# A nanobody against Christensenella TnpV

The target is the TnpV protein from Christensenella, possibly just one domain of it. Its site combines a helical surface with an adjoining loop, mixing charged and hydrophobic side chains.

Target sequence: MIELNYLEEADGTMKPLLEVKETILPLTKYGLMRKKFLKEQMSAVYLSLQVTDSLYEHCREVETRAQDMKERVKKDLRALSKPPETEDFMEMVAYQNGIDHQAEEMVLKEIVYSKEIPTITMKKE

Starting nanobody: QVQLVESGGGLVQAEGSLRLSCLVSGDTFNFYEMGWYRQAPGKQREFVARIYATGLIAYADSVRGRFTISKDNSKKTLYLQMGSLQPEDTAVYYCRLESRGSYWGQGTQVTVSS

Predicted structure:
């Protein structure tokens, strides 16, 4: 389903959002990384997902789970390692980048580069 | 196919202790995240404690210092040791497993009387 929506910009003008079909949104970082990983390291699984027309759905599902886990991990890491008591912009940036890097390492290892065999979509009508 | 079965709930007096268990059955005990959530009557389900495959552990502020999450991979069991229990800890406690999907147990009732 395509829905035309508008976004109000800071100067008060209205701009239409891009038209998208529900199932055609491009994969983002972790989805693309999953696709590449399957193609290079798990080629039989990659082919199986292609011939069943499930590759995009799988990579989208992985990308969503990875993004969700990353946000939970970042929150938990910040609770354990409080930000520095500083107004130094660069020190705060280094802290946030460190948190982001640690969380990314976890989601890459556990989700994006997982070697577990994906479940094929089962509902077709 | 993964099933989660909670146990160890019951009625306990304030300041008492309980140990909840969550037995994971299925092909494997592979997870990147496991945790405990709870839902009190008339309230939304809330986070209690979480353990990641890397060993990172997180607690809700309301239980930090009183509750301890742990796991035993050989027994395929997640634990929640609850100490210094208070009436506001009364809830149904659920375990959750993240693997290739989200799995929830049926829950175990914990009731803390004053």
């Amino acid at each position: 389903m395509i829905e035309l929506n508008y976004l109000e910009e800071a100067d008060g003008t209205m701009k239409p959002l891009l038209e998208v079909k529900e199932t055609i949104l491009p994969l983002t970082k972790y989805g693309l990384m999953r696709k590449k990983f399957l193609k290079e390291q798990m080629s039989a699984v990659y082919l199986s997902l292609q011939v069943t027309d499930s590759l995009y759905e799988h990579c989208r599902e992985v990308e969503t789970r990875a993004q969700d886990m990353k946000e939970r991990v970042k929150k938990d890491l910040r609770a354990l390692s409080k930000p520095p008591e500083t107004e130094d912009f660069m020190e705060m940036v280094a802290y946030q980048n460190g948190i982001d890097h640690q969380a990314e390492e976890m989601v890459l290892k556990e989700i994006v580069y997982s070697k577990e065999i994906p479940t094929i979509t089962m509902k077709k009508e | 196919q993964v099933q989660l079965v909670e146990s160890g709930g019951g009625l306990v007096q304030a300041e008492g202790s309980l140990r909840l268990s969550c037995l994971v059955s299925g092909d494997t005990f592979n997870f990147y995240e496991m945790g405990w959530y709870r839902q009190a009557p008339g309230k939304q389900r809330e986070f209690v404690a979480r353990i990641y495959a890397t060993g990172l552990i997180a607690y809700a502020d309301s239980v930090r210092g009183r509750f301890t999450i742990s796991k035993d991979n050989s027994k395929k069991t997640l634990y929640l040791q609850m100490g210094s229990l208070q009436p506001e800890d009364t809830a149904v406690y659920y375990c959750r497993l993240e693997s290739r999907g989200s799995y929830w147990g049926q829950g175990t009732q914990v009731t803390v009387s004053s």

Numbering is sequential along each chain, not an antibody scheme. All structures and binding effects here are computed, not measured. Each round changes the reference, meaning the best binder so far.

## CDR3 and the edge of CDR2

Round 1 combines p.Phe31Met in CDR1, where the phenylalanine has no stable contact, with p.Arg100Tyr in CDR3, removing a salt bridge to target Glu116. Computationally, the pair strengthens binding, and it becomes the reference. Tyr100 lies against target His58, Ile117 and Pro118, while Met31 stays unengaged. The new packing may offset the lost charge pair.

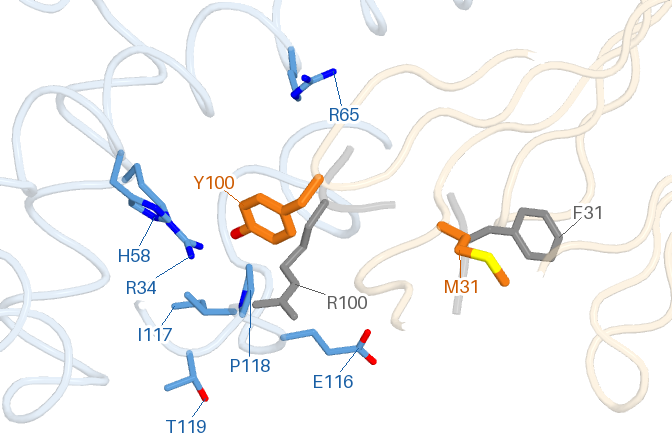
p.Arg100Tyr and p.Phe31Met with target His58, Glu116 and Ile117; old side chains are gray, new ones orange and target residues blue. Here and below, any dashes link polar atoms that lie close in one sampled model; some don't hold up in repeat predictions, and the text doesn't count them.

Round 2 trims a CDR2 contact with target Asp76 through p.Ala58Gly, while p.Tyr100Arg gives up that new packing. Introduce both and you get a predicted improvement, so both carry forward. The Glu116 salt bridge returns, binder Tyr52 hydrogen-bonds to target Arg72's backbone, and binder Leu56 reaches Asp76. Losing the methyl may let CDR2 settle closer.

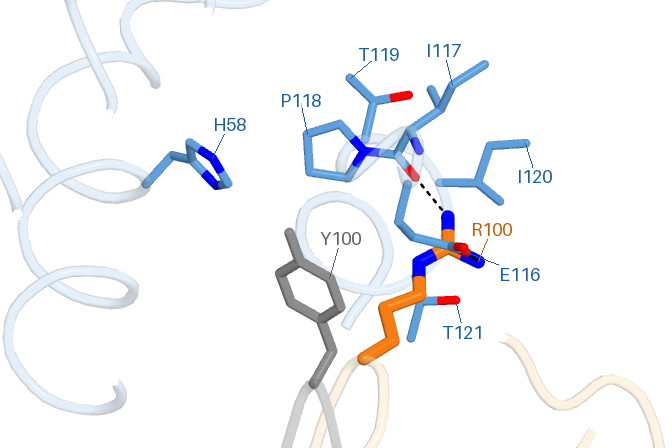
p.Tyr100Arg near target Glu116 and Ile117.

## CDR2 and the helical surface

Round 3 tries p.Phe29Ile, in CDR1 against target Glu116, and p.Gly58Leu, at the fringe of target Asp76. These changes severely compromise predicted affinity. Ile29 only grazes Glu116; Leu58 meets target Asp76 and Leu80, but binder Tyr52 loses its hydrogen bonds to the target backbone. The leucine may wedge CDR2 away.

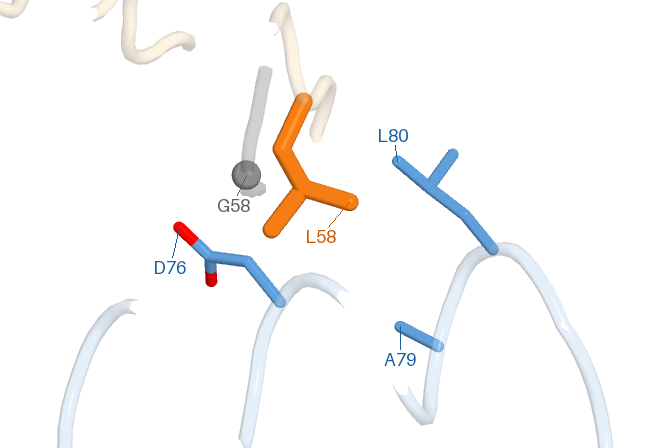
p.Gly58Leu beside target Asp76 and Leu80.

Round 4 pairs p.Thr54Val, in CDR2 on target Met106, with p.Gly58Ala beside target Asp76. The takeaway: modelled binding deteriorates sharply. Val54 adds contact with target Glu110 and Ala58 touches Asp76, but the Tyr52 and Leu56 gains of round 2 vanish. Valine also lacks threonine's hydroxyl, perhaps a cost beside a carboxylate.

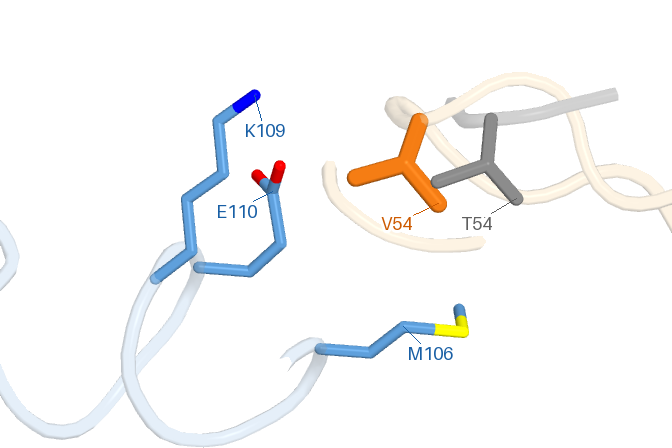
p.Thr54Val with target Met106 and Glu110.

Round 5 makes p.Phe29His, against target Glu116, and p.Tyr52Asn. That CDR2 tyrosine contacts target Met69, Val73 and Met106 and hydrogen-bonds to Asp76 and the helix backbone. This variant is predicted to be much the weaker binder. No reliable pose emerges, plausibly because asparagine cannot cover the ring's hydrophobic footprint.

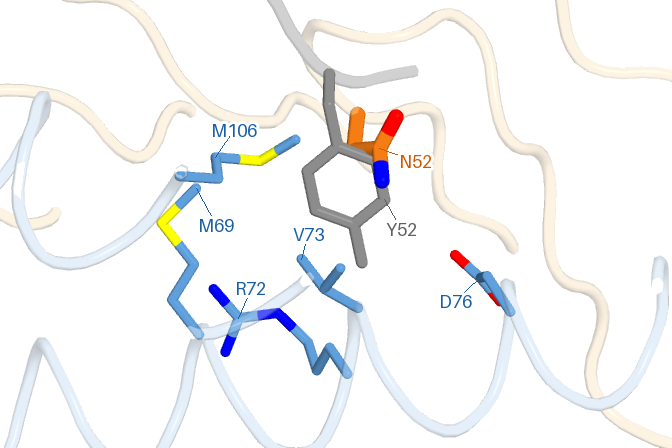
p.Tyr52Asn among target Met69, Val73, Asp76 and Met106.

## Around target Glu110 and Glu116

Round 6 combines p.Ile57Tyr, a CDR2 position skimming target Asp76, with p.Arg100Asp, at the salt bridge to target Glu116. The calculation predicts weaker binding. Tyr57 remains peripheral, while Asp100 puts negative charge beside Glu116, making repulsion the likely cause.

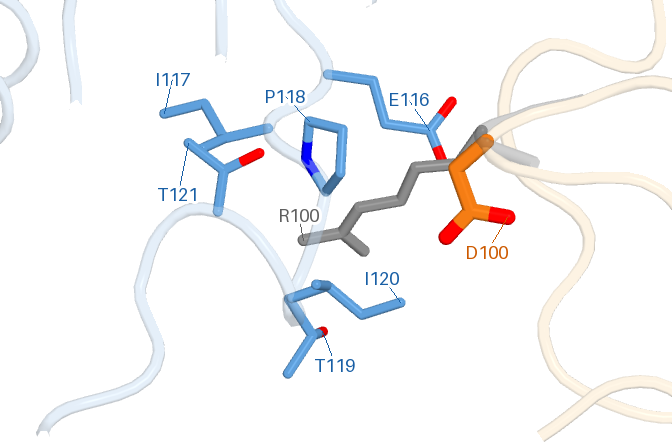
p.Arg100Asp near target Glu116 and Ile117.

Round 7 tests p.Phe29Lys, against target Glu116, and p.Leu56Phe, on target Asp76, Leu77 and Met106. Make both and expected binding declines. Lys29 forms no salt bridge and hardly reaches Glu116. Phe56 adds target Leu80, but binder Tyr52 stops packing against Asp76, suggesting the larger ring disturbs its neighbours.

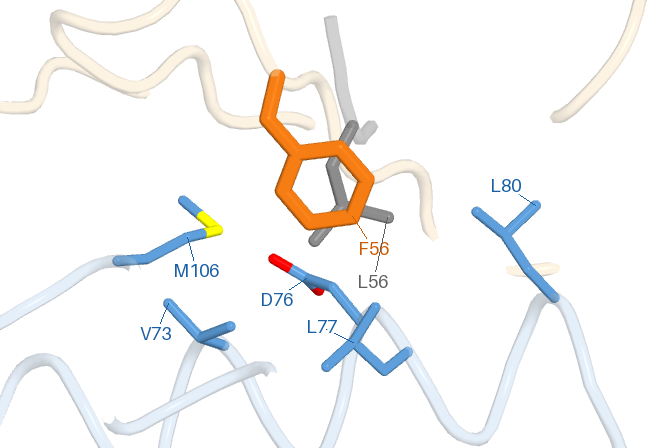
p.Leu56Phe with target Asp76, Leu77, Leu80 and Met106.

Round 8 joins p.Asn30Ser, whose CDR1 asparagine hydrogen-bonds to target Glu110's backbone, with p.Thr54Val on target Met106. The pair lowers predicted affinity. Ser30 bonds to target Glu116 instead, and binder Tyr32 trades target Arg65, Met69 and Ile111 for new polar contacts. Val54 keeps Met106, so either the CDR1 rearrangement or the missing hydroxyl could be responsible.

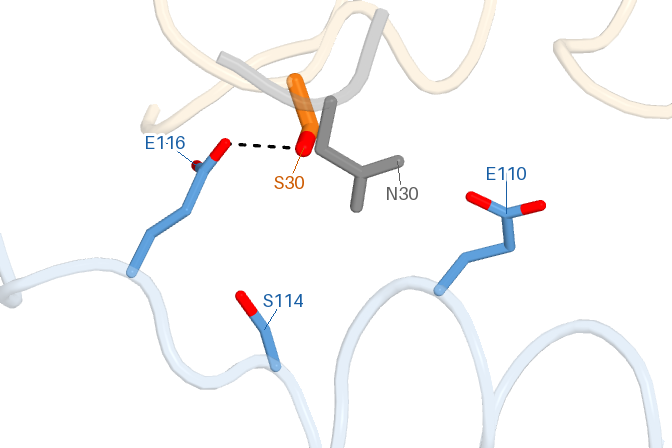
p.Asn30Ser with target Glu110, Ser114 and Glu116.

## The patch around target Arg72 and Met106

Round 9 repeats p.Asn30Ser, at the bond to target Glu110, alongside p.Tyr52Leu, at the ring spanning target Met69, Val73 and Asp76. In short, computed binding falls steeply. The model finds no dependable placement. Ser30 still allowed one in round 8, so suspicion falls on leucine, which is hydrophobic but lacks tyrosine's reach and hydroxyl.

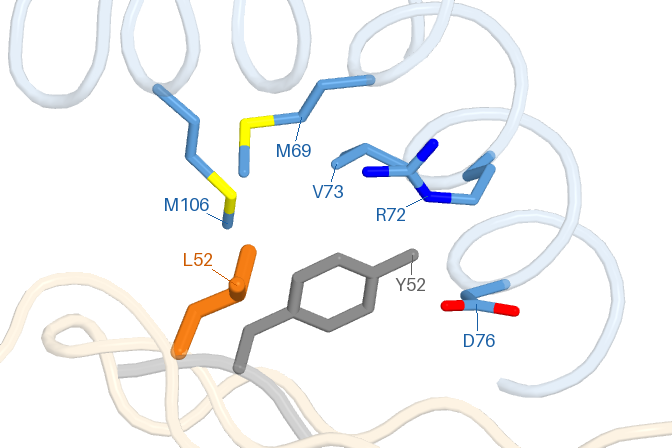
p.Tyr52Leu among target Met69, Val73 and Asp76.

Round 10 brings p.Glu33Tyr, replacing CDR1's salt bridge to target Arg72, and p.Thr54Tyr, on target Met106. This variant is expected to bind far more weakly. Its pose is uncertain, though a lost charge pair and crowding by the new rings are both plausible explanations.

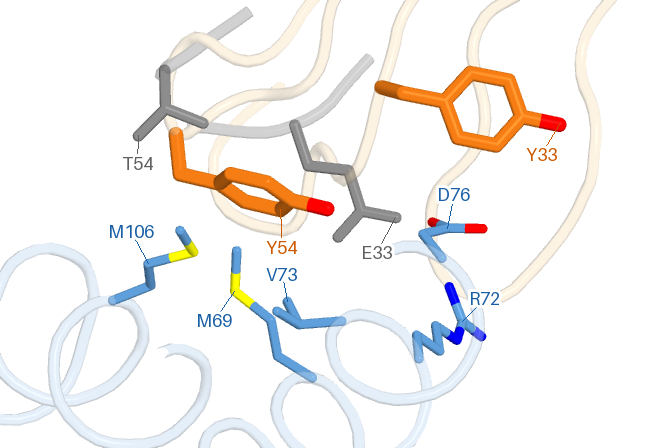
p.Thr54Tyr and p.Glu33Tyr near target Arg72 and Met106.

Round 11 makes p.Tyr32Arg and p.Glu33Lys. The tyrosine touches target Arg65, Met69, Glu110 and Ile111; the glutamate pairs with target Arg72. The prediction is greatly weakened binding. No convincing complex forms, probably because the new positive charges would face the target's arginines.

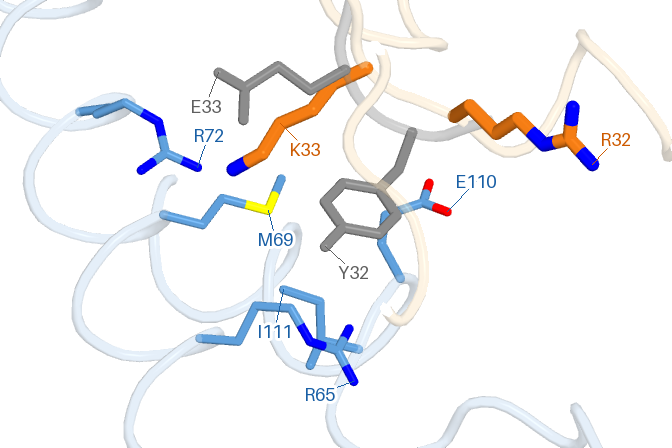
p.Tyr32Arg and p.Glu33Lys overlaid on the reference pose, with target Arg65, Met69 and Arg72.

Round 12 applies p.Tyr52Lys, at the ring covering target Met69, Val73 and Met106, and p.Thr54Glu, also on Met106. Introduce these and you get a large modelled decline. The binding mode is unresolved; charged groups probably suit this hydrophobic patch poorly.

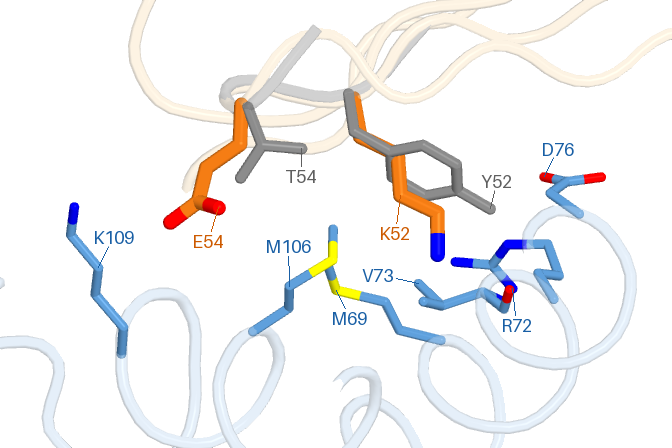
p.Tyr52Lys and p.Thr54Glu overlaid on the reference pose, with target Val73, Asp76 and Met106.

Round 13 puts p.Gly58Asp beside target Asp76 and p.Arg100Asp at the bridge to target Glu116. The combination badly compromises predicted affinity. There is no trustworthy pose, and each aspartate would face another acid. The drop exceeds round 6's, hinting that Asp58 adds its own penalty.

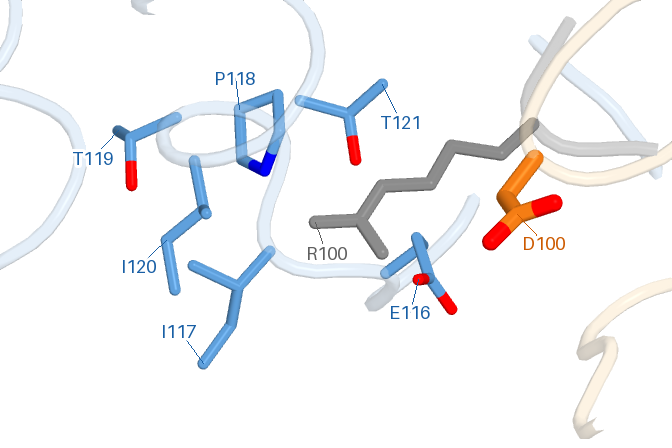
p.Arg100Asp overlaid on the reference pose, near target Glu116.

## CDR1 and CDR3 near target Arg65

Round 14 uses p.Tyr32Ala, removing the ring that touches target Arg65, Met69, Glu110 and Ile111, and p.Thr54Asn, on target Met106. The upshot: predicted binding improves, and this becomes the reference. Ala32 retains only Glu110, and Asn54 keeps Met106. Binder Thr28 and the backbones of Phe29 and Asn30 now hydrogen-bond to target Glu116. Removing the ring may let CDR1 close in, though neither change is tested alone.

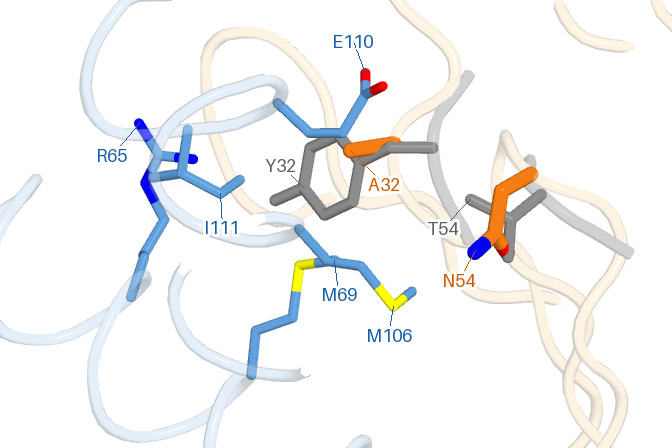
p.Tyr32Ala and p.Thr54Asn with target Arg65, Met106 and Glu110.

Round 15 tries p.Ala32Leu, against target Glu110, and p.Gly101Pro, in CDR3 grazing target Glu61 and Arg65. This variant is by far the weaker binder in the prediction. The pose shifts, neither new residue holds a contact, and binder Thr28 and Phe29 release target Glu116. Tyrosine fitted at position 32, so bulk alone is an unlikely explanation; proline may distort CDR3.

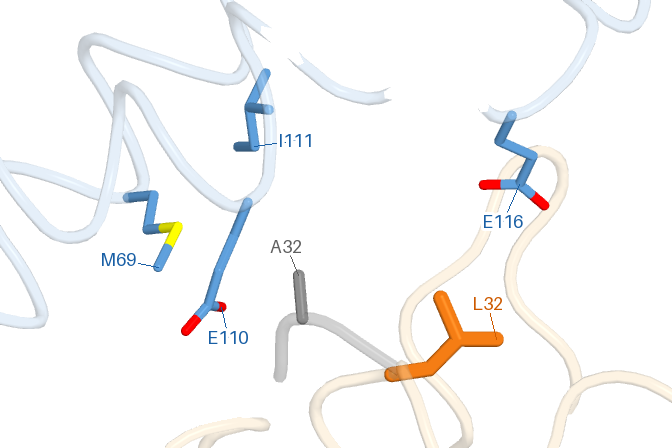
p.Ala32Leu with target Met69, Glu110 and Ile111.

Round 16 couples p.Tyr52Lys, at the ring on target Met69, Val73 and Asp76, with p.Glu98Pro, removing CDR3's salt bridge to target Arg65. The calculation predicts much weaker binding. No credible pose remains, consistent with stripping anchors from two loops at once.

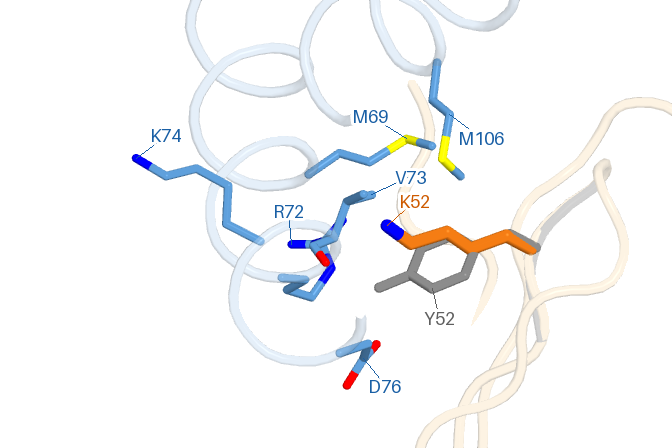
p.Tyr52Lys overlaid on the reference pose, with target Met69, Val73 and Asp76.

Round 17 tests p.Gly58Ala and p.Ser102Thr, at positions that brush target Asp76 and Arg65, respectively. Add both and expected binding hardly shifts, so the reference stays. Ala58 gains Asp76 while binder Leu56 loses target Asp76 and Met106; Thr102 remains marginal. Alanine looks tolerable here, casting suspicion on Val54 in round 4, although the backgrounds differ.

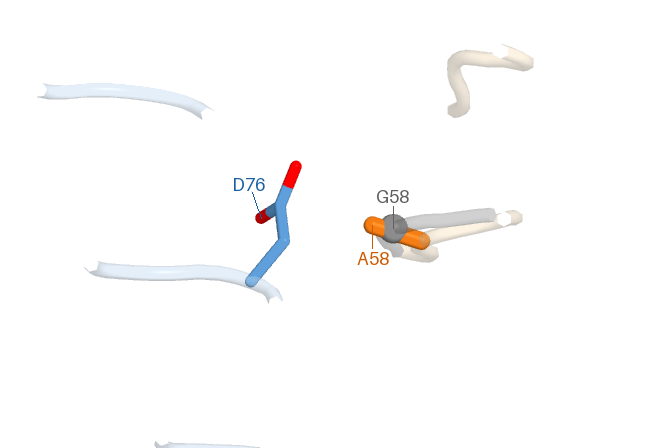
p.Gly58Ala beside target Asp76.

Round 18 combines p.Ser99Thr, whose CDR3 backbone bonds to target Arg65, with p.Gly101Arg, near target Glu61 and Arg65. These changes reduce predicted affinity. Arg101 gains nothing, and Thr99 switches to target Glu116, which loses its hydrogen bonds to CDR1. The two loops may be competing for that carboxylate.

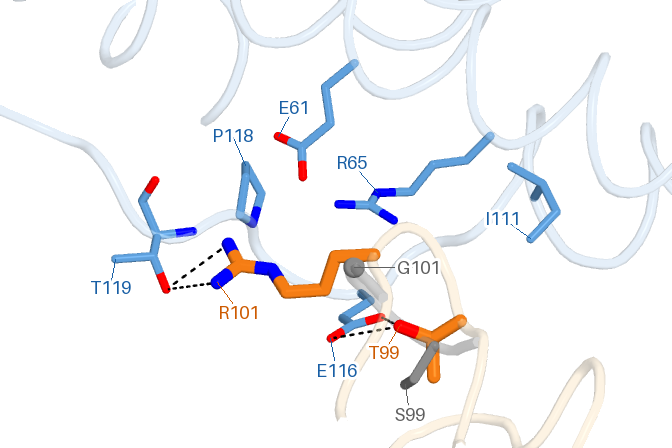
p.Ser99Thr and p.Gly101Arg with target Glu61, Arg65 and Glu116.

## What the site favors

The best design is round 14's, carrying p.Phe31Met, p.Tyr32Ala, p.Thr54Asn and p.Ala58Gly. It is predicted to bind far better than the start, with a confidently modelled interface.

Final nanobody: QVQLVESGGGLVQAEGSLRLSCLVSGDTFNMAEMGWYRQAPGKQREFVARIYANGLIGYADSVRGRFTISKDNSKKTLYLQMGSLQPEDTAVYYCRLESRGSYWGQGTQVTVSS

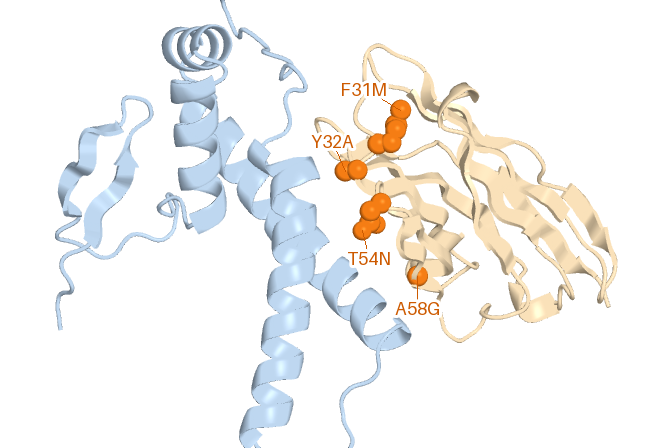
The final complex, target pale blue and binder pale orange, with side chains that differ from the start as orange spheres.

Since changes come in pairs, individual assignments remain inferences. The predictions favor tyrosine at binder position 52, combining packing on target Met69, Val73 and Met106 with hydrogen bonds to Asp76 and the helix backbone. Around it, they favor Leu56, a modest polar side chain at 54, and glycine or alanine at 58.

They also favor complementary charges: binder Glu33 with target Arg72, Glu98 with Arg65, Arg50 with Asp76, and Arg100 with Glu116, although Tyr100 also appears workable. In CDR1, the preferred arrangement keeps Phe29 and Asn30, has alanine at 32, and hydrogen-bonds to target Glu116.

On these predictions, avoid replacing binder Tyr52, putting acids at 58 or 100, adding positive charge at 32 and 33, placing valine or tyrosine at 54 or leucine at 58, and putting proline in CDR3.